# Mutational analysis of a minibinder against a Bradyrhizobium response regulator

The target was a response regulator from an unclassified Bradyrhizobium.

Target sequence: MTDLSSTPATRTILLAEDEVFIRMPIAKHLRECGYRVIEAVTAHEAIDVLDHADFAINAVITNLALAGDGFGIAKWVREHRPELTVLLTGTPERSVDVAAGLCRESSGRGAVDPQLLLRRIRWLLANRNRPVPGRGAQRAV

The site comprised an exposed stretch of β-strand with its neighboring helices and loops, and the binder was an 80-residue minibinder.

Starting sequence: MNLYDNIADKIVETLEKLDITDIESINLKIEPFGSEGTYIVNLYIETEKFTFNFLFLAERDPDDPDYAKVTLLFLQQKRR

Predicted complex (target, then binder):
């Protein structure tokens, strides 16, 4: 006998995307995969949903270009609902997963040194207060 | 000069907008991607309570080869 307990663990995704041509197909696809999808078209709406939801939201998928600041959603989640996973996508025109998969083949044509980049990033992060415009002049090379 | 400096500056701007502090570890990979002058940067950051996995696309400006347009393609933020 199947009890109506919440055994199915209805997985709920908050999809924050303002472009209807992108939001609707994504939401439809996720619903067909068994997810409950709550849609929002601004960062403020998304945060309202997260702040008022009494049910489990398992992930937030948001678009960086979303009106009202997609970064703001990630920051809000860290402060108020830190257990939630946030997936932030850059732009709809560049499917990051497909592009990354297609170009996994390293061309080697413009070999770059990740250690130089990482050192620069670490240096900037370690002393954020020191940079006056012009101090960024580099001696790494 | 400055493709590296330009990419690093943009990445750091993103981290600052996200208010990510107290970084315990930071690692990255950067690889050529698609057309010449385009790169994928995978950046991995751990703080005491969170992990951050970034994917950036860096595209050399066709009008200025010392500049890259850096676009955040993906971020996964999770509690450790």
């Amino acid at each position: 006998m199947t009890d109506l307990s919440s055994t199915p663990a209805t997985r709920t995704i908050l999809l924050a995307e303002d472009e209807v041509f992108i939001r609707m197909p994504i939401a439809k696809h996720l619903r067909e995969c068994g997810y409950r999808v709550i849609e929002a078209v601004t960062a403020h709406e998304a945060i309202d949903v997260l702040d008022h939801a009494d049910f489990a939201i398992n992930a937030v998928i948001t678009n960086l270009a979303l009106a009202g600041d997609g970064f703001g959603i990630a920051k809000w989640v860290r402060e108020h609902r830190p257990e939630l996973t946030v997936l932030l996508t850059g732009t709809p025109e560049r499917s990051v997963d497909v592009a990354a998969g297609l170009c996994r083949e390293s061309s080697g044509r413009g070999a770059v040194d990740p250690q130089l980049l990482l050192r620069r990033i670490r240096w900037l992060l370690a002393n954020r207060n020191r940079p006056v415009p012009g101090r960024g002049a580099q001696r790494a090379v | 000069m400055n493709l590296y400096d330009n990419i690093a500056d943009k990445i750091v701007e993103t981290l600052e907008k996200l208010d990510i502090t107290d970084i315990e570890s930071i690692n990255l990979k950067i690889e050529p991607f698609g057309s010449e002058g385009t790169y994928i940067v995978n950046l991995y950051i751990e703080t005491e309570k969170f992990t951050f996995n970034f994917l950036f696309l860096a595209e050399r400006d066709p009008d200025d080869p010392d500049y890259a347009k850096v676009t955040l393609l993906f971020l996964q933020q999770k509690r450790r």

All structures and binding effects described here, however plausible, were computed rather than measured. In each trial, a script introduced mutations into the current lead, initially the starting design, and the variant was compared with that lead.

## 1. p.Phe50Tyr and p.Phe74Gly

These mutations added a hydroxyl in binder strand 3 and removed an aromatic side chain from strand 4. The starting design had no reliable placement on the target, so neither phenylalanine had assignable contacts. The predicted effect was negative, and the starting design was retained. The variant could not be placed either, leaving no contacts to explain the result, although glycine generally destabilizes strands.

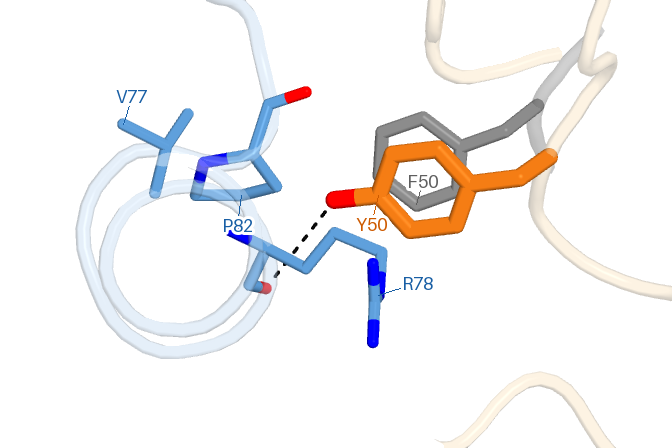
Binder p.Phe50Tyr, with the old side chain in gray, the new in orange, and target Val77, Arg78 and Pro82 in blue. The close-ups each come from a single predicted structure, whose polar contacts are dashed; the discussion ignores those that don't recur across predictions.

## 2. p.Lys17Glu and p.Glu36Asp

The charge of binder Lys17 in helix 1 was reversed and loop residue Glu36 was shortened, again with no prior contacts defined. The variant was expected to be a stronger binder and became the current lead. A well-defined complex emerged, with Glu17 resting against target Phe71 and Asp36 making no persistent contact. This made position 17 the likelier contributor, perhaps because an acid suited the basic target helix bearing Lys75 and Arg78, but the mutations were not tested separately.

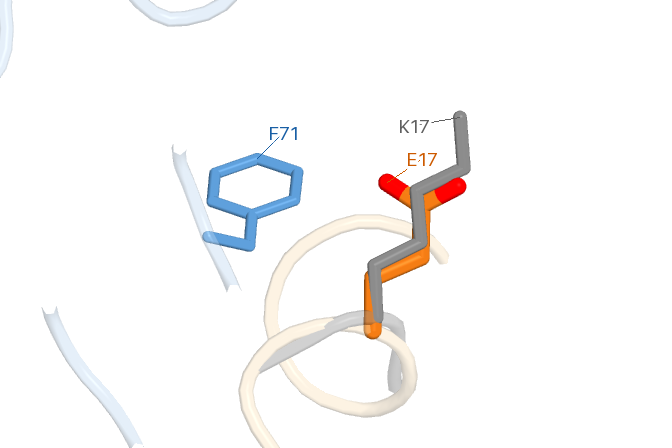
Binder p.Lys17Glu beside target Phe71.

## 3. p.Tyr4Ile and p.Phe50Tyr

Binder Tyr4, in helix 1, lay against target Val112, Asp113 and Leu116 and hydrogen-bonded to the Asp113 backbone, while binder Phe50 contacted target Arg78 and Pro82. Replacing both was computed to be unfavorable, and the current lead stood. The complex became uncertain, possibly because isoleucine lacked the ring and hydroxyl of Tyr4, although added polarity at position 50 may also have mattered.

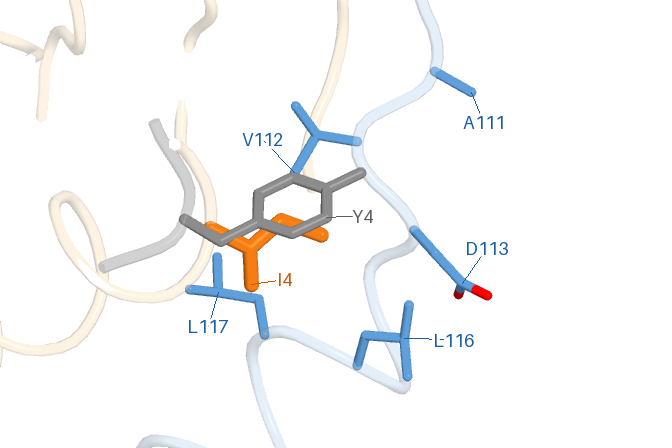
Binder p.Tyr4Ile with target Val112, Asp113 and Leu116.

## 4. p.Ile40Leu and p.Gln77Phe

Ile40, in binder strand 2, touched target Val98. Gln77, in binder strand 4, lay against target Ala74 and Arg78, hydrogen-bonded to Arg78 and the Ala74 backbone, and paired its main chain with target Val86. The predicted effect was strongly negative, and both mutations were discarded. No dependable binding mode remained. Phenylalanine could not have reproduced the amide's hydrogen bonds, a plausible but unisolated cause.

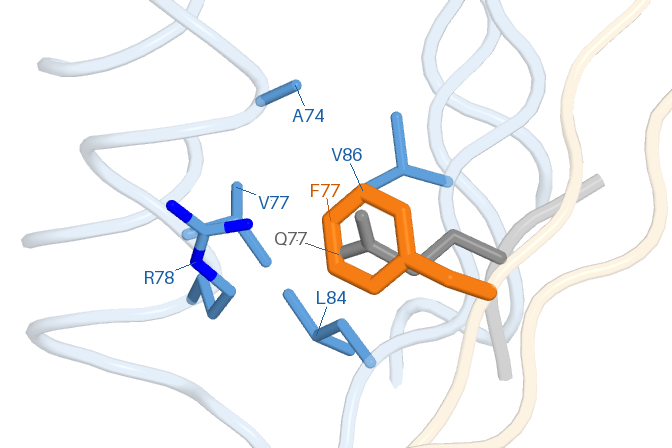
Binder p.Gln77Phe among target Ala74, Arg78 and Val86.

## 5. p.Glu59Leu and p.Leu73Pro

Binder Glu59, in strand 3, formed a salt bridge with target Arg94. Binder Leu73, in strand 4, contacted target Val98 and shared a backbone hydrogen bond with target Gly90. The variant was expected to be a much weaker binder and was dropped. Its position was unresolved, but leucine could not sustain a salt bridge, and proline, which lacks a backbone NH, probably disturbed strand pairing.

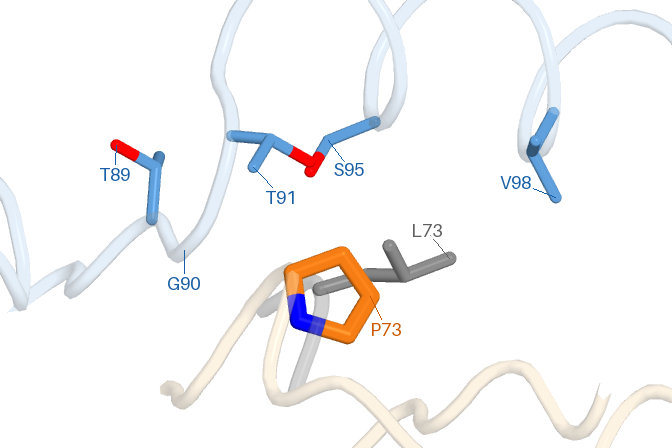
Binder p.Leu73Pro overlaid on the earlier pose, with target Thr89, Gly90 and Val98.

## 6. p.Met1Ala and p.Gln77Glu

This trial shortened binder Met1, which touched target Leu116, and placed an acid at binder Gln77, beside target Ala74 and Arg78. The pair was computed to be highly unfavorable and was not kept. No reliable complex was obtained. Although glutamate might attract Arg78, it cannot donate a hydrogen bond to a backbone carbonyl as glutamine can, which may have cost the link to Ala74.

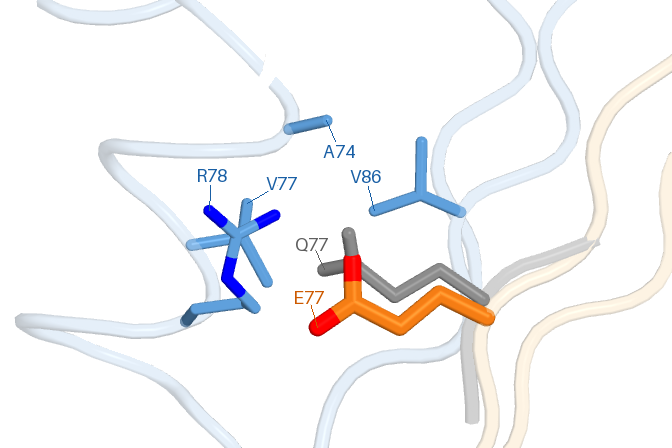
Binder p.Gln77Glu superimposed on the earlier pose, with target Ala74, Arg78 and Val86.

## 7. p.Glu16Asp and p.Ile40Phe

Binder Glu16, in helix 1, only grazed target Arg128, whereas binder Ile40 sat against target Val98. The predicted effect of replacing them was markedly negative, leaving the current lead unchanged. The variant lacked a settled placement. A phenyl ring may have crowded position 40, and aspartate may have destabilized the helix.

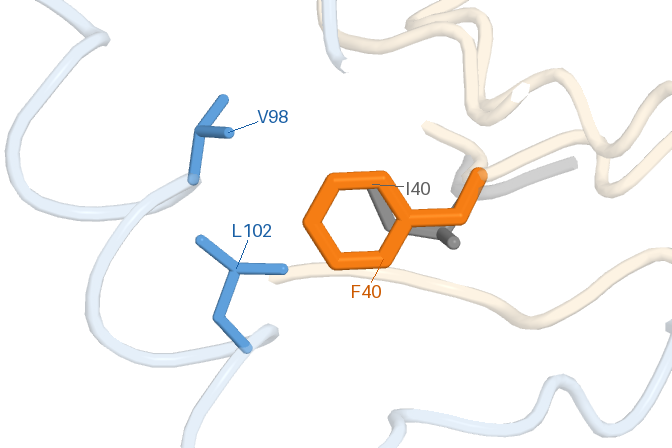
Binder p.Ile40Phe near target Val98 and Leu102.

## 8. p.Ile20Glu and p.Phe50Trp

Binder loop residue Ile20, in marginal contact with target Arg78, became acidic, and binder Phe50, against target Arg78 and Pro82, was enlarged. A far weaker binder was expected, and the variant was set aside. With no trustworthy complex, the cause remained open: the indole may have been too bulky, or the loop may have needed a hydrophobic residue.

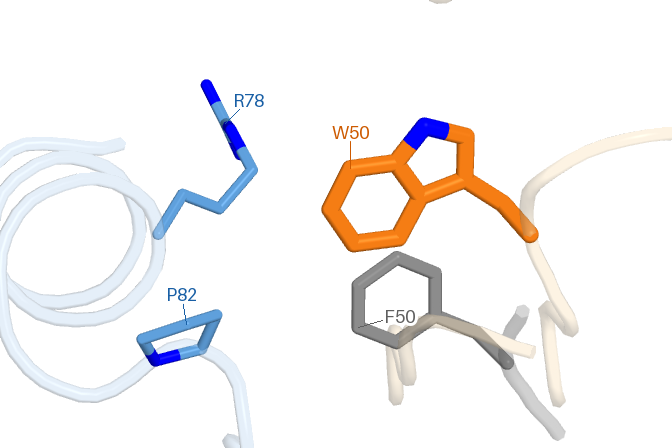
Binder p.Phe50Trp with target Arg78 and Pro82.

## 9. p.Tyr4Ile and p.Ile40Trp

Binder Tyr4, which contacted target Val112, Asp113 and Leu116, was replaced together with binder Ile40, the neighbor of target Val98. The combination was computed to be very unfavorable and was rejected. It could not be positioned reliably. The decline exceeded that in trial 3, which shared p.Tyr4Ile, suggesting that tryptophan at position 40 was less well tolerated than tyrosine at position 50.

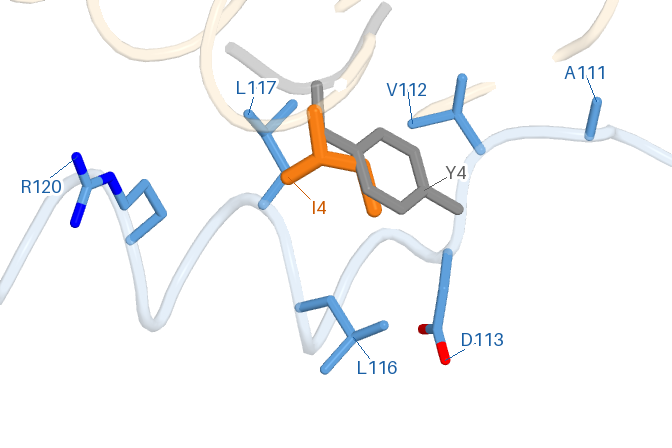
Binder p.Tyr4Ile alongside target Val112, Asp113, Leu116 and Arg120.

## 10. p.Leu28Pro and p.Phe52Glu

Leu28, in binder strand 1, met target Pro114, Leu117 and Leu118, while Phe52, in binder strand 3, lay against target Arg78. The predicted effect was strongly negative, so neither mutation was carried forward. The interface became undefined. Proline within a strand and a charge in place of an aromatic ring could each have compromised both fold and packing.

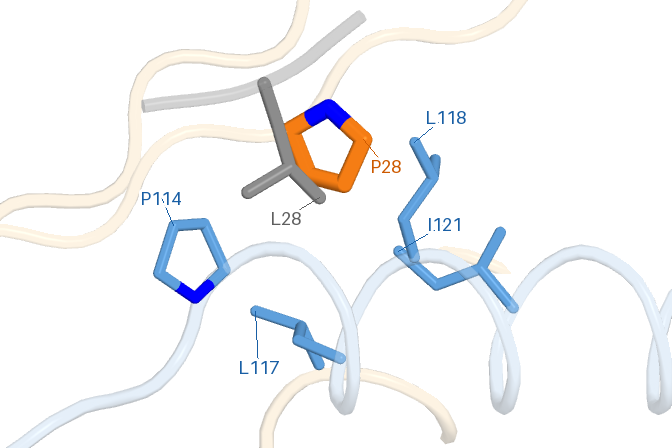
Binder p.Leu28Pro laid onto the earlier pose, with target Pro114, Leu117 and Leu118.

## 11. p.Leu73Phe and p.Leu75Tyr

Both mutations put aromatic rings into binder strand 4. Leu73 had a backbone hydrogen bond to target Gly90 and touched target Val98, while Leu75 both paired with and rested against target Leu88. The variant was expected to be a much weaker binder, and the current lead was retained. No clear binding mode survived, perhaps because the larger side chains held the backbones apart.

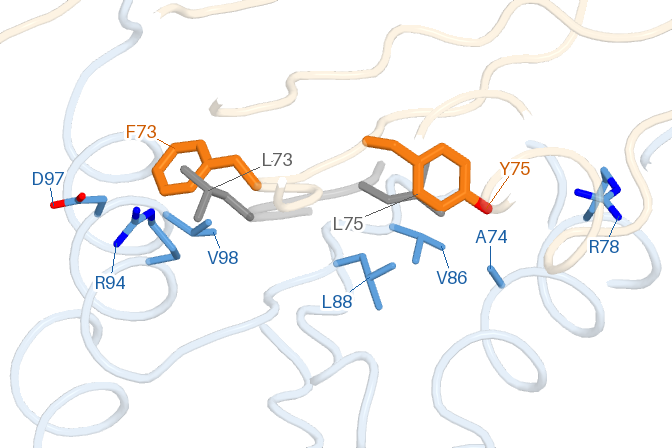
Binder p.Leu73Phe and p.Leu75Tyr with target Leu88, Arg94 and Val98.

## 12. p.Leu18Trp and p.Tyr39Ile

Binder Leu18, in helix 1, contacted target Phe71 and hydrogen-bonded through its backbone to target Arg78. Binder Tyr39, in strand 2, touched target Val112. Their replacement was computed to be highly unfavorable and was not adopted. The resulting complex was uncertain. Tryptophan may have overfilled the space beside Phe71, although loss of the tyrosine ring could also have contributed.

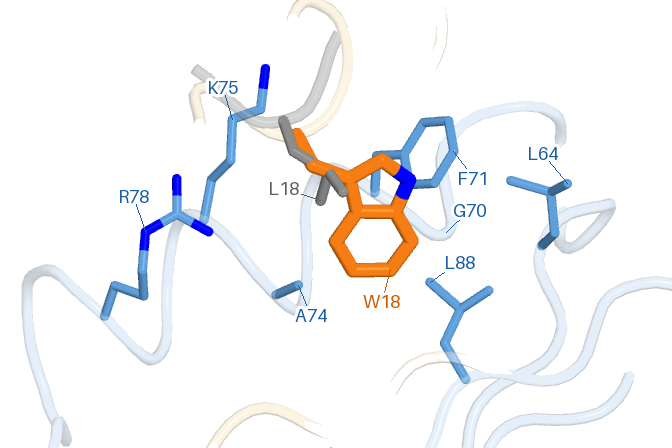
Binder p.Leu18Trp overlaid on the earlier pose, with target Phe71, Lys75 and Arg78.

## 13. p.Glu17Lys and p.Phe50Met

Binder Glu17, beside target Phe71, reverted to lysine, and binder Phe50, against target Arg78 and Pro82, became a flexible methionine. The predicted effect was sharply negative, and the variant was discarded. The defined placement gained in trial 2 disappeared. This was consistent with a preference for glutamate over lysine at position 17, but the accompanying mutation prevented a firm attribution.

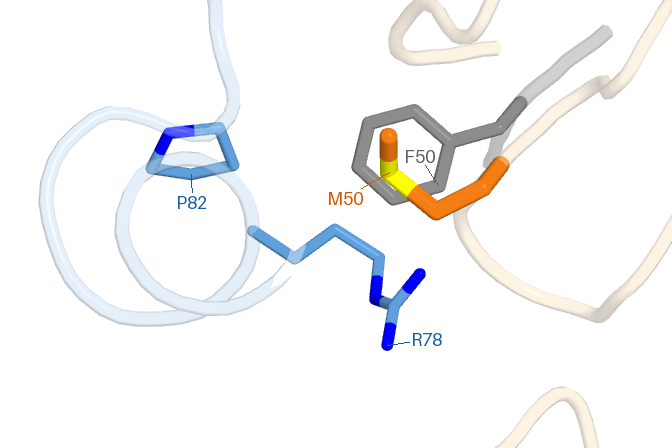
Binder p.Phe50Met beside target Arg78 and Pro82.

## 14. p.Ala8Asp and p.Leu18Ile

Both mutations fell in binder helix 1, where Ala8 touched target Arg120 and Leu18 engaged target Phe71 and Arg78. A considerably weaker binder was expected, and the current lead stood. The variant had no dependable orientation. Aspartate and β-branched isoleucine favor helices less than the residues they replaced, so the helix may have been destabilized.

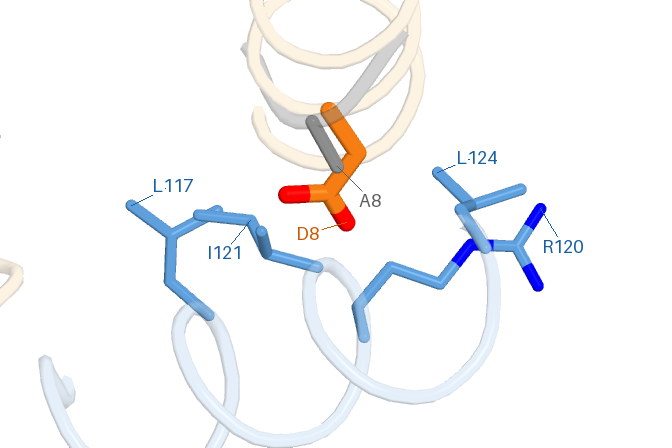
Binder p.Ala8Asp superimposed on the earlier pose, with target Leu117, Arg120 and Ile121.

## 15. p.Gln77Tyr and p.Lys78Gln

In binder strand 4, Gln77 hydrogen-bonded to target Ala74, Arg78 and Val86, and the adjacent binder Lys78 touched target Thr85. Mutating both was computed to be very unfavorable, and neither change was kept. The interface could not be resolved. As in trials 4 and 6, loss of the amide at position 77 was a likely factor, though always accompanied by another mutation.

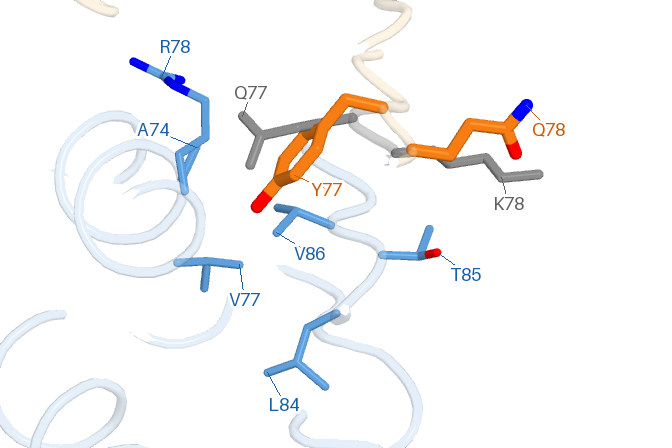
Binder p.Gln77Tyr and p.Lys78Gln laid onto the earlier pose, with target Ala74, Arg78, Thr85 and Val86.

## 16. p.Ser35Glu and p.Gln76Glu

Glutamate replaced binder Ser35, a loop residue without persistent target contact, and binder Gln76, which lay in strand 4 against target Thr85 and Leu87. The predicted effect was strongly positive, and the variant became the current lead.

Glu35 still had no steady contact, and Glu76 retained only target Leu87, but the binder shifted. Its Leu55 now met target Arg94, and its Phe74 met target Val98. Meanwhile, binder Tyr4 lost its hydrogen bond to target Asp113 and its contact with Leu116, and binder Asp5 lost a salt bridge to target Arg120. The gain may have reflected better seating of the sheet against the target helix. The mutated residues' own contacts did not explain it, and neither could be credited alone.

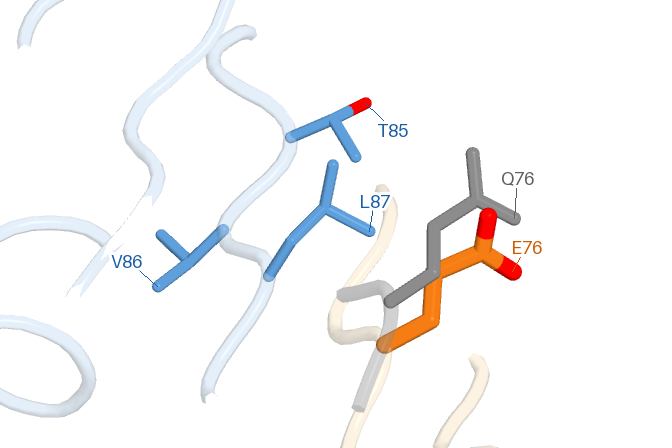
Binder p.Gln76Glu with target Thr85, Val86 and Leu87.

## 17. p.Ile20Lys and p.Leu75Tyr

Binder Ile20 lightly brushed target Arg78, and binder Leu75 maintained its packing and backbone pairing with target Leu88. With both replaced, the variant was expected to be a far weaker binder and was dropped. It adopted a different pose, in which neither new residue consistently touched the target. Tyrosine may have obstructed strand pairing, while lysine may have been repelled by Arg78.

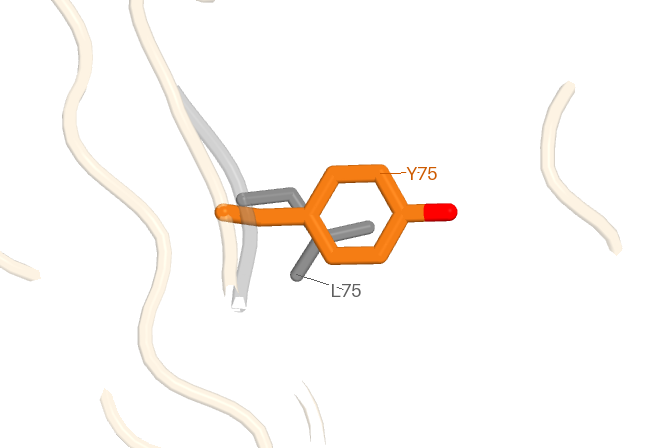
Binder p.Leu75Tyr, with the old binder laid onto the new pose and no target residue near enough to draw.

## 18. p.Leu73Phe and p.Glu76Pro

Binder Leu73 paired with the target Gly90 backbone and now lay against target Arg94, while binder Glu76 touched target Leu87. The mutations were computed to be strongly unfavorable and were rejected. No reliable complex remained. Proline probably distorted the pairing strand, and phenylalanine, also present in trial 11, may have added crowding.

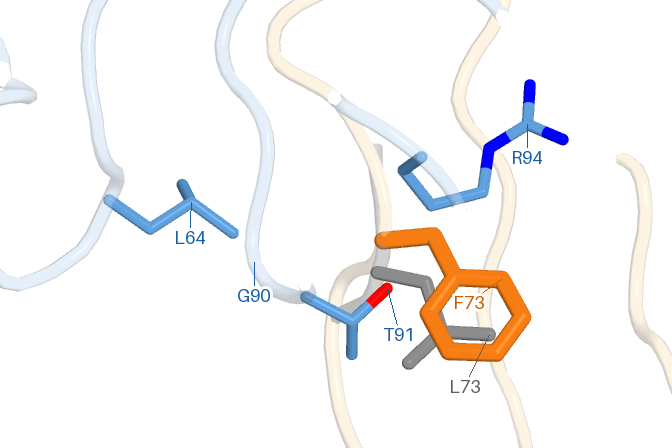
Binder p.Leu73Phe overlaid on the earlier pose, with target Leu64, Gly90 and Arg94.

## The final design and the preferences of the site

The best design was that of trial 16, carrying p.Lys17Glu, p.Ser35Glu, p.Glu36Asp and p.Gln76Glu. It had a confidently modelled interface and was expected to be a much stronger binder than the starting design.

Final sequence: MNLYDNIADKIVETLEELDITDIESINLKIEPFGEDGTYIVNLYIETEKFTFNFLFLAERDPDDPDYAKVTLLFLEQKRR

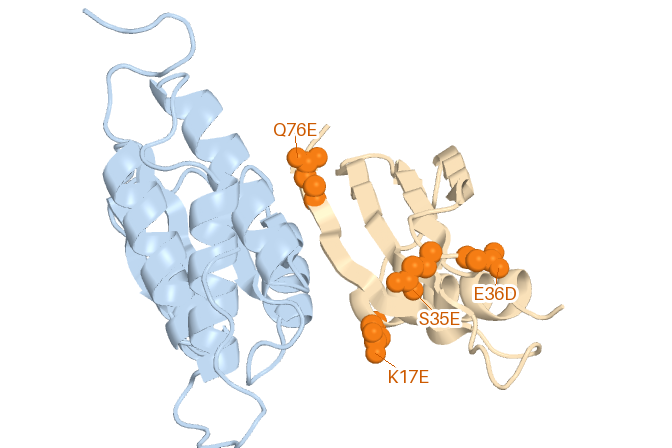
The final complex, with the target in pale blue, the binder in pale orange and side chains that differ from the start as orange spheres.

Because mutations came in pairs, preferences at single positions remained inferences. The predictions chiefly favored an intact binder strand 4, with Leu73, Leu75 and Gln77 pairing with the backbones of target Gly90, Leu88 and Val86, respectively. Leucine appeared to suit positions 73 and 75, and position 77 an amide able to both donate and accept hydrogen bonds. Hydrophobic binder residues supported this pairing: Leu72 against target Leu64 and Phe71, Phe74 against target Leu87, Arg94 and Val98, and Leu55 against target Arg94.

Around the strand, the favored design placed aromatic Phe50 and Phe52 against target Arg78, set Glu17 and Leu18 against target Phe71, and joined Asp19 to target Lys75 by a salt bridge. Glutamates at binder positions 35 and 76 were favored together. The predictions disfavored variants with proline in the binder's strands, aromatic bulk at positions 18, 40, 73 or 75, lysine at position 17, or any tested replacement of Phe50 or Gln77.